# A minibinder against a MerR-family regulator from Treponema

The target was a Treponema transcriptional regulator of the MerR family, or possibly one domain of it. Its site combined a largely helical region near the start of the chain with a later helix and neighboring strand.

Target sequence: MEKNYYNINELAVISGFTTRSLRNFISMGHLKGEKIDGIWQFTPEEIGAFLSNPNVVPGIKSKANAVVYDFMADTEKKTNRICSILDFVMEDDEAGELSEYFCNAMNNCADAVLKYEKHGKNTRIIISGPEDFVMDSINGWYKKE

Starting binder, 78 residues: SYSDFSREELLKRLEEALKSGDKKLARRLAVHYLAKAKKEGKDKEALEEAFVKVLRAAKENGDLKFAAFAVQLYVFFQ

The two are predicted to dock like this:
Amino acid sequence: MEKNYYNINELAVISGFTTRSLRNFISMGHLKGEKIDGIWQFTPEEIGAFLSNPNVVPGIKSKANAVVYDFMADTEKKTNRICSILDFVMEDDEAGELSEYFCNAMNNCADAVLKYEKHGKNTRIIISGPEDFVMDSINGWYKKE
Amino acid sequence: SYSDFSREELLKRLEEALKSGDKKLARRLAVHYLAKAKKEGKDKEALEEAFVKVLRAAKENGDLKFAAFAVQLYVFFQ
Repeated sequence: MEKNYYNINELAVISGFTTRSLRNFISMGHLKGEKIDGIWQFTPEEIGAFLSNPNVVPGIKSKANAVVYDFMADTEKKTNRICSILDFVMEDDEAGELSEYFCNAMNNCADAVLKYEKHGKNTRIIISGPEDFVMDSINGWYKKE
Repeated sequence: SYSDFSREELLKRLEEALKSGDKKLARRLAVHYLAKAKKEGKDKEALEEAFVKVLRAAKENGDLKFAAFAVQLYVFFQ
């Protein structure tokens, strides 16, 4: 019987929260887990409950806004960059394909950031990075006919 | 078409794609699997149960990038 624990560092990577934030969620009772040898461990079931918790979801959504704010606050850009917010009207299956497409495109540029979220009735993509990469990624989606 | 496969078939193929290291196929199958779980489920429990199975498969294969993608999908489909 294999144990499927994620440790706190792994959860930070996959969730986008800092380990400090995750420890705060544990303290507040929003993230359940087990401490083994001084290191917090979490089952997939505990992670699923954490990520559906209404006290946690707003923190996840605020991270997309940070991409835009960081872009606007940066006064030291060395090359041309684009930060684009794309709102699409589409069904969940096409929205999933959209996220897959952009996630795959990100493999080609380490200097870019992608956020993907549902915003009301819209699917929102926020992509920020080198101008040629952002333009090529967006154009690639539209030319994917 | 992946939309024609049952949830069980999608999960099986997803697990196979993760084992073989076919990252693009795994992501595509995860999209269809979670979307179908949301569509066919009567409540949020079906989507969460499906996500748990995906996250377990990701851990079993040591693929944190795929797990991160699955987290984004799960949050989105809610």

The starting binder laid helix 3 near target Y6 and P44 and helix 2 near target E100, with helix 4 spanning both regions. All structures and binding outcomes here were computed, not measured. Each variant changed the current lead, initially the starting binder, and its changes were carried forward only where stated.

## L55→V and L64→I

Binder L55 lay against target Y6, P44 and I47, and binder L64 against Y6 and E10. After these changes, the binder was predicted to hold the target about as tightly as the current lead did. V55 kept the backbone hydrogen bond to Y6 but fell short of I47, which binder F51 now touched, while I64 added target V13 and I14. Similar aliphatic side chains apparently served equally well.

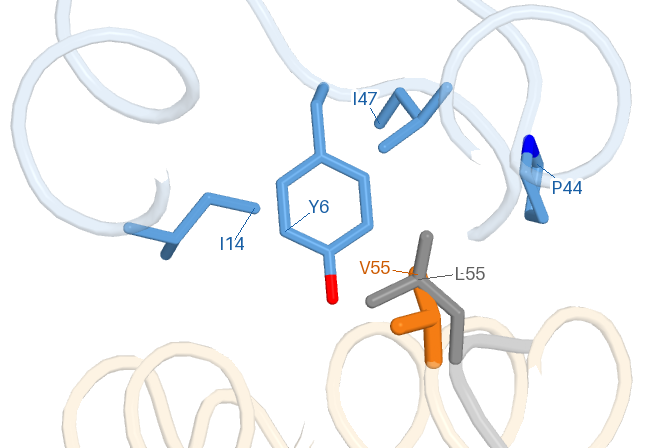
L55→V beside target Y6, I14, P44 and I47, with the old side chain gray, the new one orange and target residues blue. These views use one predicted model apiece and draw its polar contacts as dashes; the description keeps to bonds found in a majority of the models.

## L55→W and R56→N

Binder L55 changed along with R56, which touched target N4 and P44 and formed a salt bridge with E45. As a result, much predicted affinity was lost. No reliable binding arrangement emerged. Tryptophan may have been too large for the leucine's place, although the effect of N56 could not be separated.

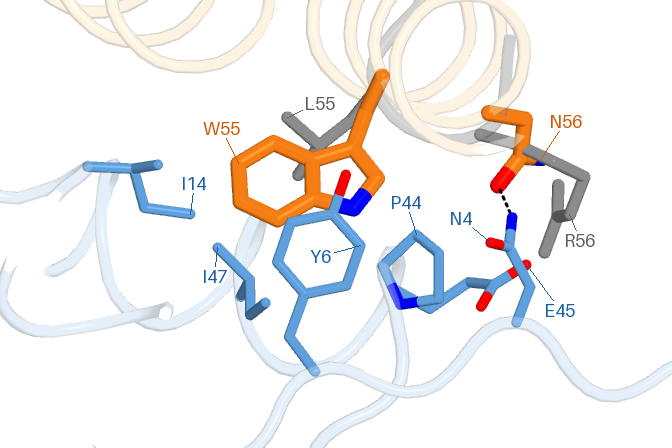
L55→W and R56→N near target N4, Y6, P44, E45 and I47.

## H32→K, F51→S and L55→H

Binder H32 had no steady partner, F51 rested on target G48 and L51, and L55 lay by Y6. Once all three were replaced, the modelled grip was far looser than the current lead's. The binder's placement was again uncertain. Polar residues at 51 and 55 probably stripped away hydrophobic surface needed to cover this patch.

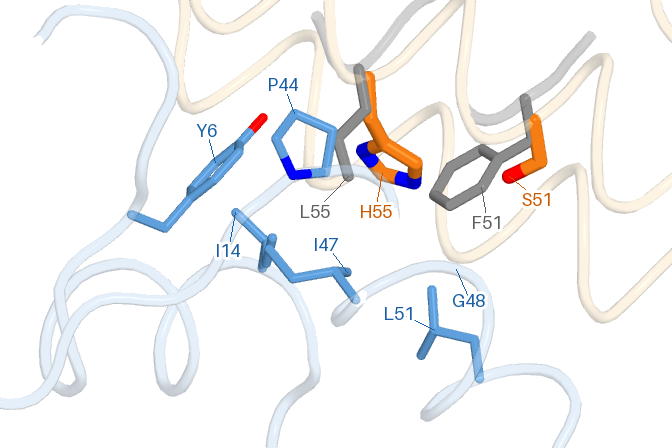
L55→H and F51→S near target Y6, P44, I47, G48 and L51.

## A35→L, V52→A and R56→K

Binder A35 lacked a steady contact, V52 touched target P44 and E45, and R56 paired with E45. After these changes, the binder was predicted to hold on more tightly, and this variant became the current lead.

L35 reached target D92, and binder K39 gained a salt bridge to D93. A52 kept the valine's partners, while K56 retained only target N4. Added contact along helix 2 may have outweighed the lost E45 bridge, but no change could be credited alone.

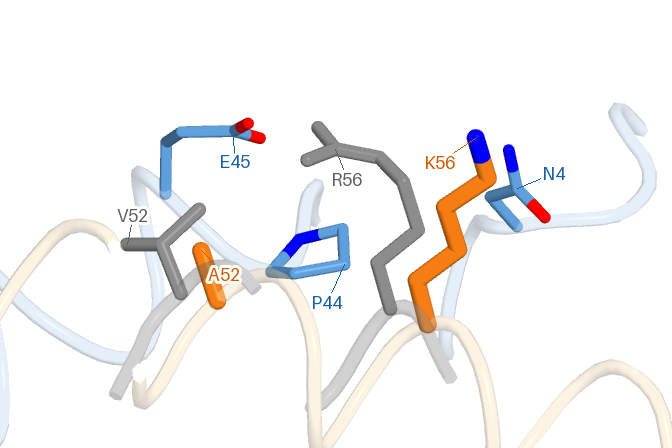
R56→K and V52→A beside target N4, P44 and E45.

## V31→M and F77→W

Binder V31 and F77 both rested on target G96. With the two enlarged, predicted affinity was gained, and the variant took over as the current lead.

M31 stretched across target S99, E100 and C103, and W77 hydrogen-bonded to Y116. Binder K24 and R27 now touched target N107, and H32 bonded to E100, while R28 lost its E100 salt bridge and R27 its bond to N104. Methionine's reach and tryptophan's ring NH could each have helped.

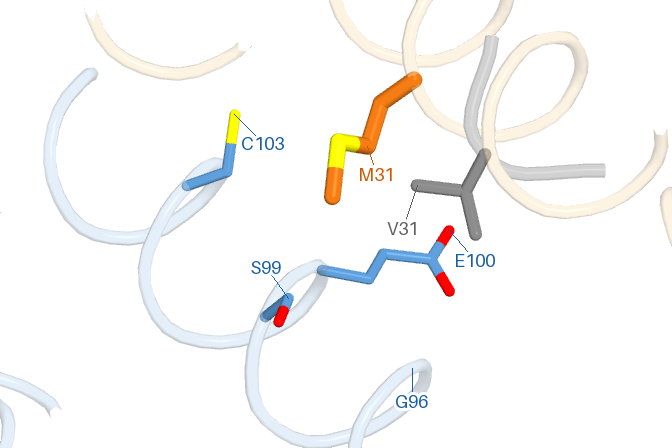
V31→M beside target G96, S99, E100 and C103.

## L73→S and V75→M

Binder L73 leaned on target Y116, and V75 on L51, I60 and K61. Once these changes were made, the computed grip was looser than the current lead's. S73 only grazed Y116, M75 exchanged K61 for V57, and binder K24 and R27 drew away from target N107. Reduced hydrophobic cover for the tyrosine was one plausible cause.

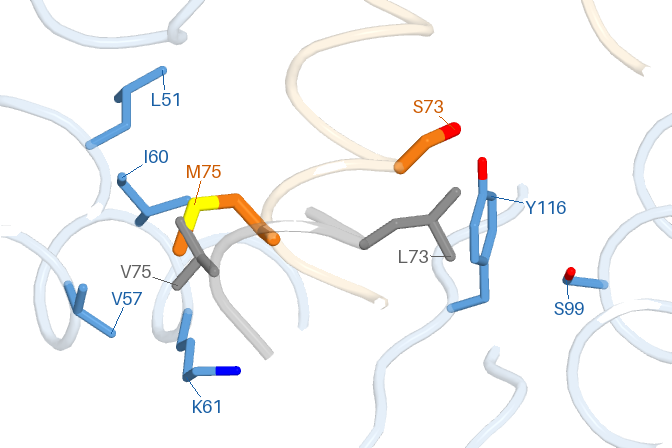
V75→M and L73→S near target L51, V57, I60, K61 and Y116.

## K24→V and E48→R

Binder K24 touched target N107, and E48 merely brushed S52. After both changes, the binder was expected to hold on about as tightly as the current lead. V24 still met N107, and R48 lay against target G48. Neither original charge seemed important.

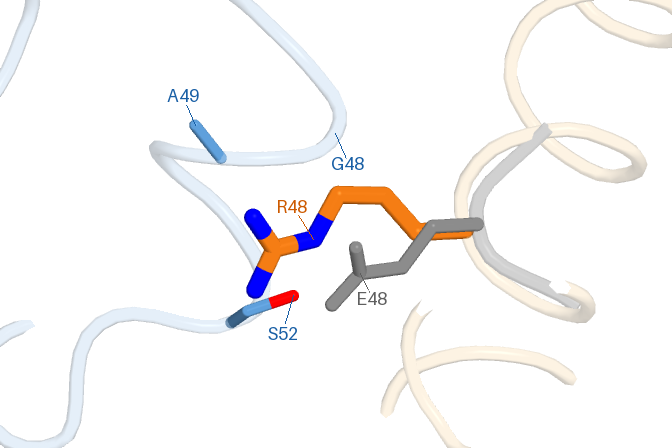
E48→R beside target G48, A49 and S52.

## R27→Y and A46→E

Binder R27 lay along target C103 and N107, hydrogen-bonding to the former's backbone and to the latter; A46 had no steady partner. As a result of these changes, predicted affinity fell steeply. Y27 touched only target N104, binder M31 slipped from S99 and C103 toward G96, and E46 made no lasting contact. A rigid ring probably could not reproduce arginine's reach and hydrogen bonding.

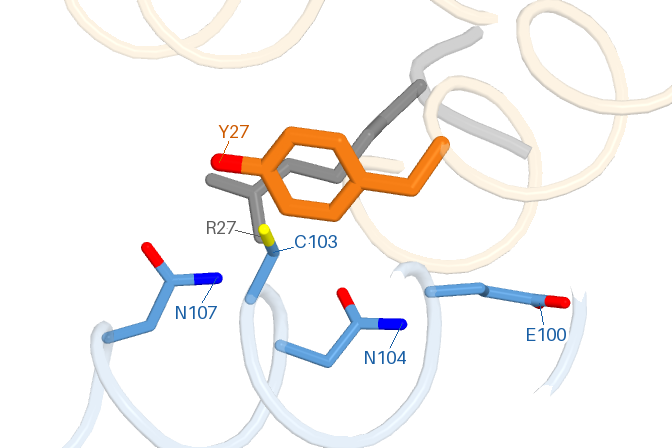
R27→Y near target E100, C103, N104 and N107, with the old binder laid onto the new pose.

## K24→V, R27→Y and E48→R

This variant combined the changes at binder K24, beside target N107, and E48, beside S52, with replacement of the hydrogen-bonding R27. Once they were made, the predicted grip loosened. Y27 lay on target C103 and N104 without those bonds, and binder M31 retreated to G96, although R48 bonded to S52. Since the other two changes had been neutral together, the comparison implicated R27→Y.

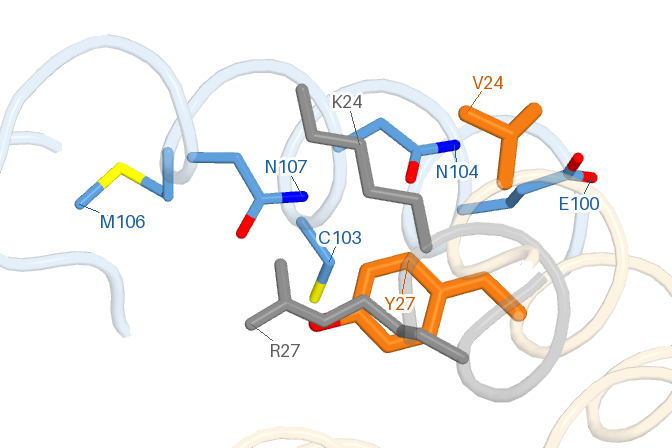
R27→Y and K24→V near target E100, C103, N104 and N107.

## S3→K, K24→V and E48→R

Binder S3, a loop residue with no steady contact, changed together with K24 and E48, the neighbors of target N107 and S52. Afterward the modelled hold was about as tight as the current lead's. K3 just grazed target E100, and R48 hydrogen-bonded to S52. These peripheral contacts apparently added little.

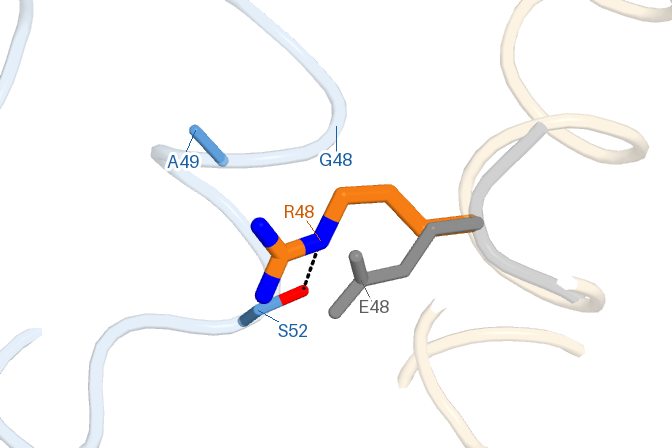
E48→R next to target G48, A49 and S52.

## R27→Y, L29→A and E48→R

Binder R27 bonded to target C103 and N107, L29 had no steady partner, and E48 skimmed S52. With these three replaced, predicted affinity was lost. Y27 again settled on C103 and N104, binder M31 left target S99 and E100, and A29 stayed out of contact. A bond from R48 to S52 seemingly could not offset the disturbance on helix 2.

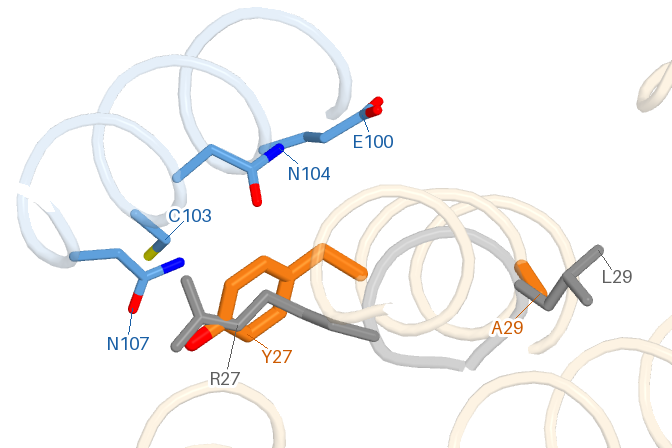
R27→Y and L29→A near target E100, C103, N104 and N107, with the old binder superimposed on the new pose.

## K23→M and R27→Y

Binder K23 made no steady contact, unlike R27 at target C103 and N107. Once both were changed, the binder was predicted to grip far more loosely than the current lead. M23 found no partner, Y27 touched only C103, and binder M31 again moved toward target G96. The missing arginine bonds likely mattered, but the contacts did not explain why tyrosine variants differed in severity.

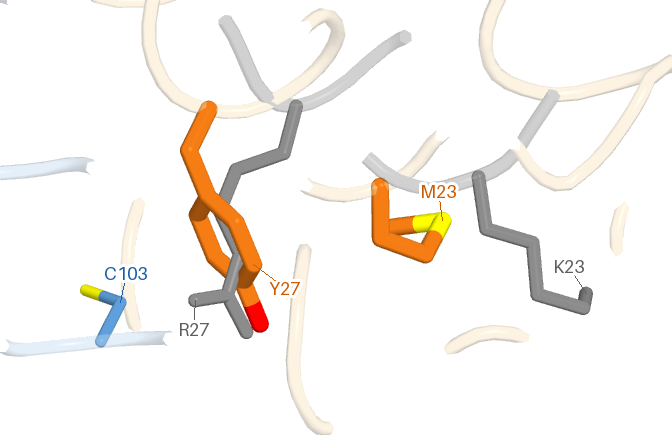
R27→Y and K23→M near target C103, with the old binder overlaid on the new pose.

## A67→I and L73→I

Binder A67 sat against target I14, and L73 against Y116. After these changes, the predicted hold was far looser. I67 met both Y6 and I14, I73 nearly lost Y116, and the binder shifted, pulling its K24 and R27 off target N107. A bulky branch at 67 may have wedged the surfaces apart, though poorer cover of Y116 could also have contributed.

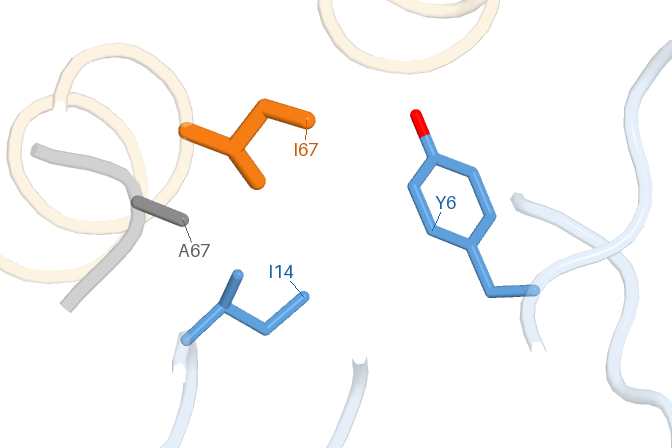
A67→I beside target Y6 and I14.

## E60→L, A67→P and A68→M

Binder E60 brushed target N4, while A67 and A68 both touched I14. As a result of these changes, predicted affinity was neither gained nor lost. L60 lay on target K3 and N4, P67 stayed on I14, and M68 extended to V13, while binder L64 lost Y6. Compact proline apparently fitted at 67, and position 68 had room to spare.

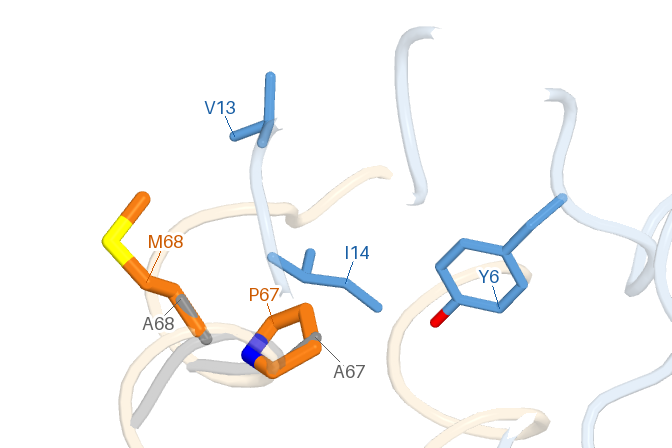
A68→M and A67→P beside target Y6, V13 and I14.

## H32→F and K65→M

Binder H32 hydrogen-bonded to target E100, and K65 to the backbone of A110 and A112. Once both were replaced, the computed grip stayed near the current lead's. F32 still lay on E100, M65 turned to target M106, and binder R28 regained its salt bridge with E100. These contacts may have compensated for the lost hydrogen bonds.

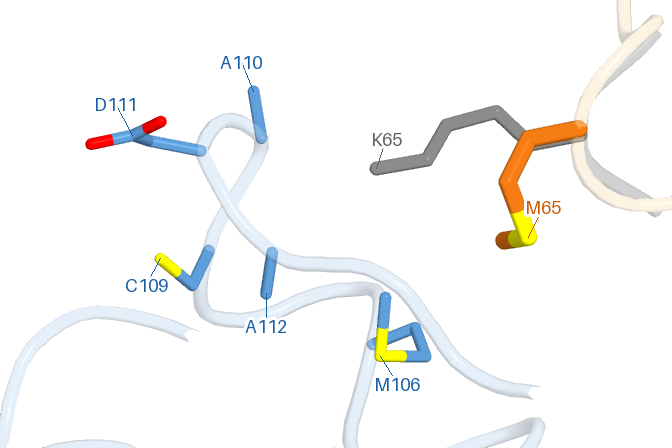
K65→M near target M106, C109, A110, D111 and A112.

## F69→M, V75→D and F76→Y

Binder F69 covered target S99, C103, L114 and Y116; V75 touched L51, I60 and K61; and F76 spanned K61 and Y116 through K118. After these changes, the binder was expected to hold on more loosely. M69 lost L114, D75 lost L51, and Y76 kept only E117. Thinner packing and a charge beside target I60 probably outweighed new bonds from the binder's first residues to D93.

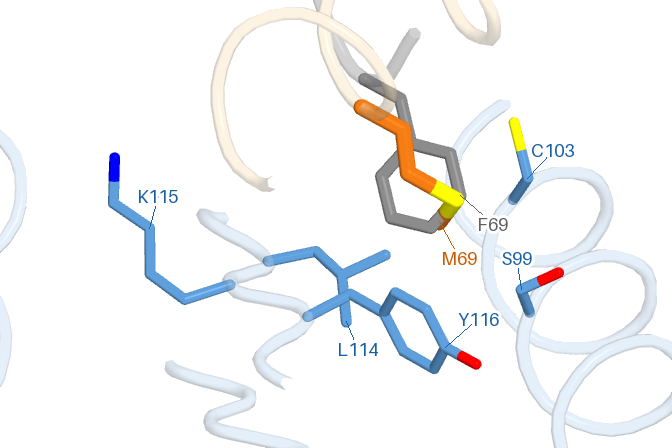
F69→M beside target S99, C103, L114, K115 and Y116.

## K56→R and A68→S

Binder K56 touched target N4, and A68 touched I14. These changes left predicted affinity about where it had been. R56 recovered target P44 and the E45 salt bridge, and S68 remained on I14. The bridge seemed optional, perhaps because water competed for the charges.

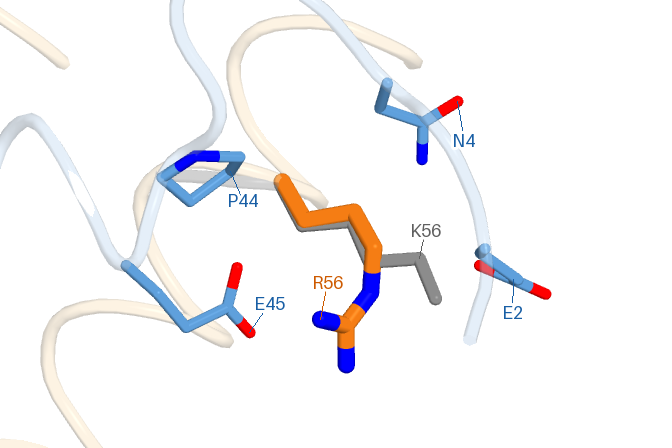
K56→R near target E2, N4, P44 and E45.

## K24→N and R27→F

Binder K24 and R27 both met target N107, and R27 also bonded to the C103 backbone. Once they were changed, the modelled grip was far looser than the current lead's. N24 hydrogen-bonded to N107, but F27 merely rested on C103; binder M31 lost C103, and H32 lost E100. Like tyrosine, phenylalanine appeared unable to keep helix 2 seated.

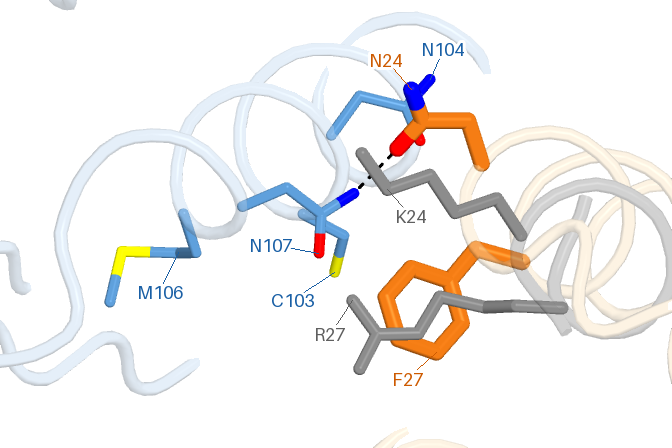
R27→F and K24→N near target C103, N104, M106 and N107.

## K39→R, A58→M and A67→S

Binder K39 formed a salt bridge with target D93, A58 grazed Y6, and A67 touched I14. After these changes, the predicted hold was about as tight as the current lead's. R39 only skimmed D93, and M58 came no closer to Y6. S67 kept I14 and hydrogen-bonded to Y6, consistent with a space suited to small residues.

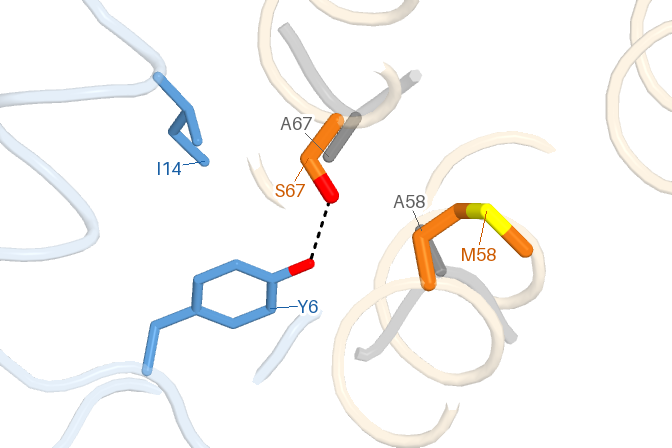
A67→S and A58→M beside target Y6 and I14.

## The final design and what the target favors

The best design carried V31→M, A35→L, V52→A, R56→K and F77→W. It was predicted to bind far better than the starting binder, with a confidently modelled interface.

Final binder: SYSDFSREELLKRLEEALKSGDKKLARRLAMHYLLKAKKEGKDKEALEEAFAKVLKAAKENGDLKFAAFAVQLYVFWQ

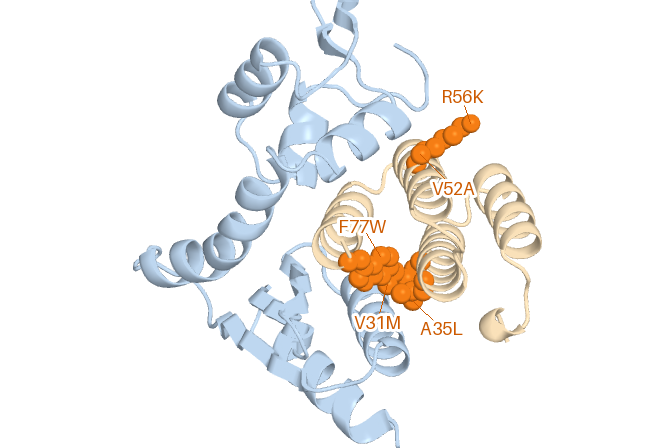
The final complex, with the target pale blue, the binder pale orange and side chains that differ from the start as orange spheres.

On binder helix 2, the predictions favored arginine at 27, hydrogen-bonded to target C103 and N107; every variant with an aromatic ring there fared worse. They also favored longer hydrophobic side chains at 31 and 35, lying along the target helix from G96 to C103, although each arrived with other changes.

On helix 3, the models favored phenylalanine at 51 against target L51 and a modest aliphatic residue at 55 against Y6 and P44. On helix 4, they favored a compact residue at 67 facing target I14, valine at 75 against L51 and I60, and F69, L73, F76 and W77 around target Y116.

Changes best avoided, as inferred from combined variants, were bulk at binder 55 or 67, polar residues at 51, 55 or 75, and anything that uncovered target Y116. Binder positions 24, 32, 48, 56, 65 and 68 tolerated substitution, and added salt bridges or hydrogen bonds at the margins did not by themselves assure tighter predicted binding.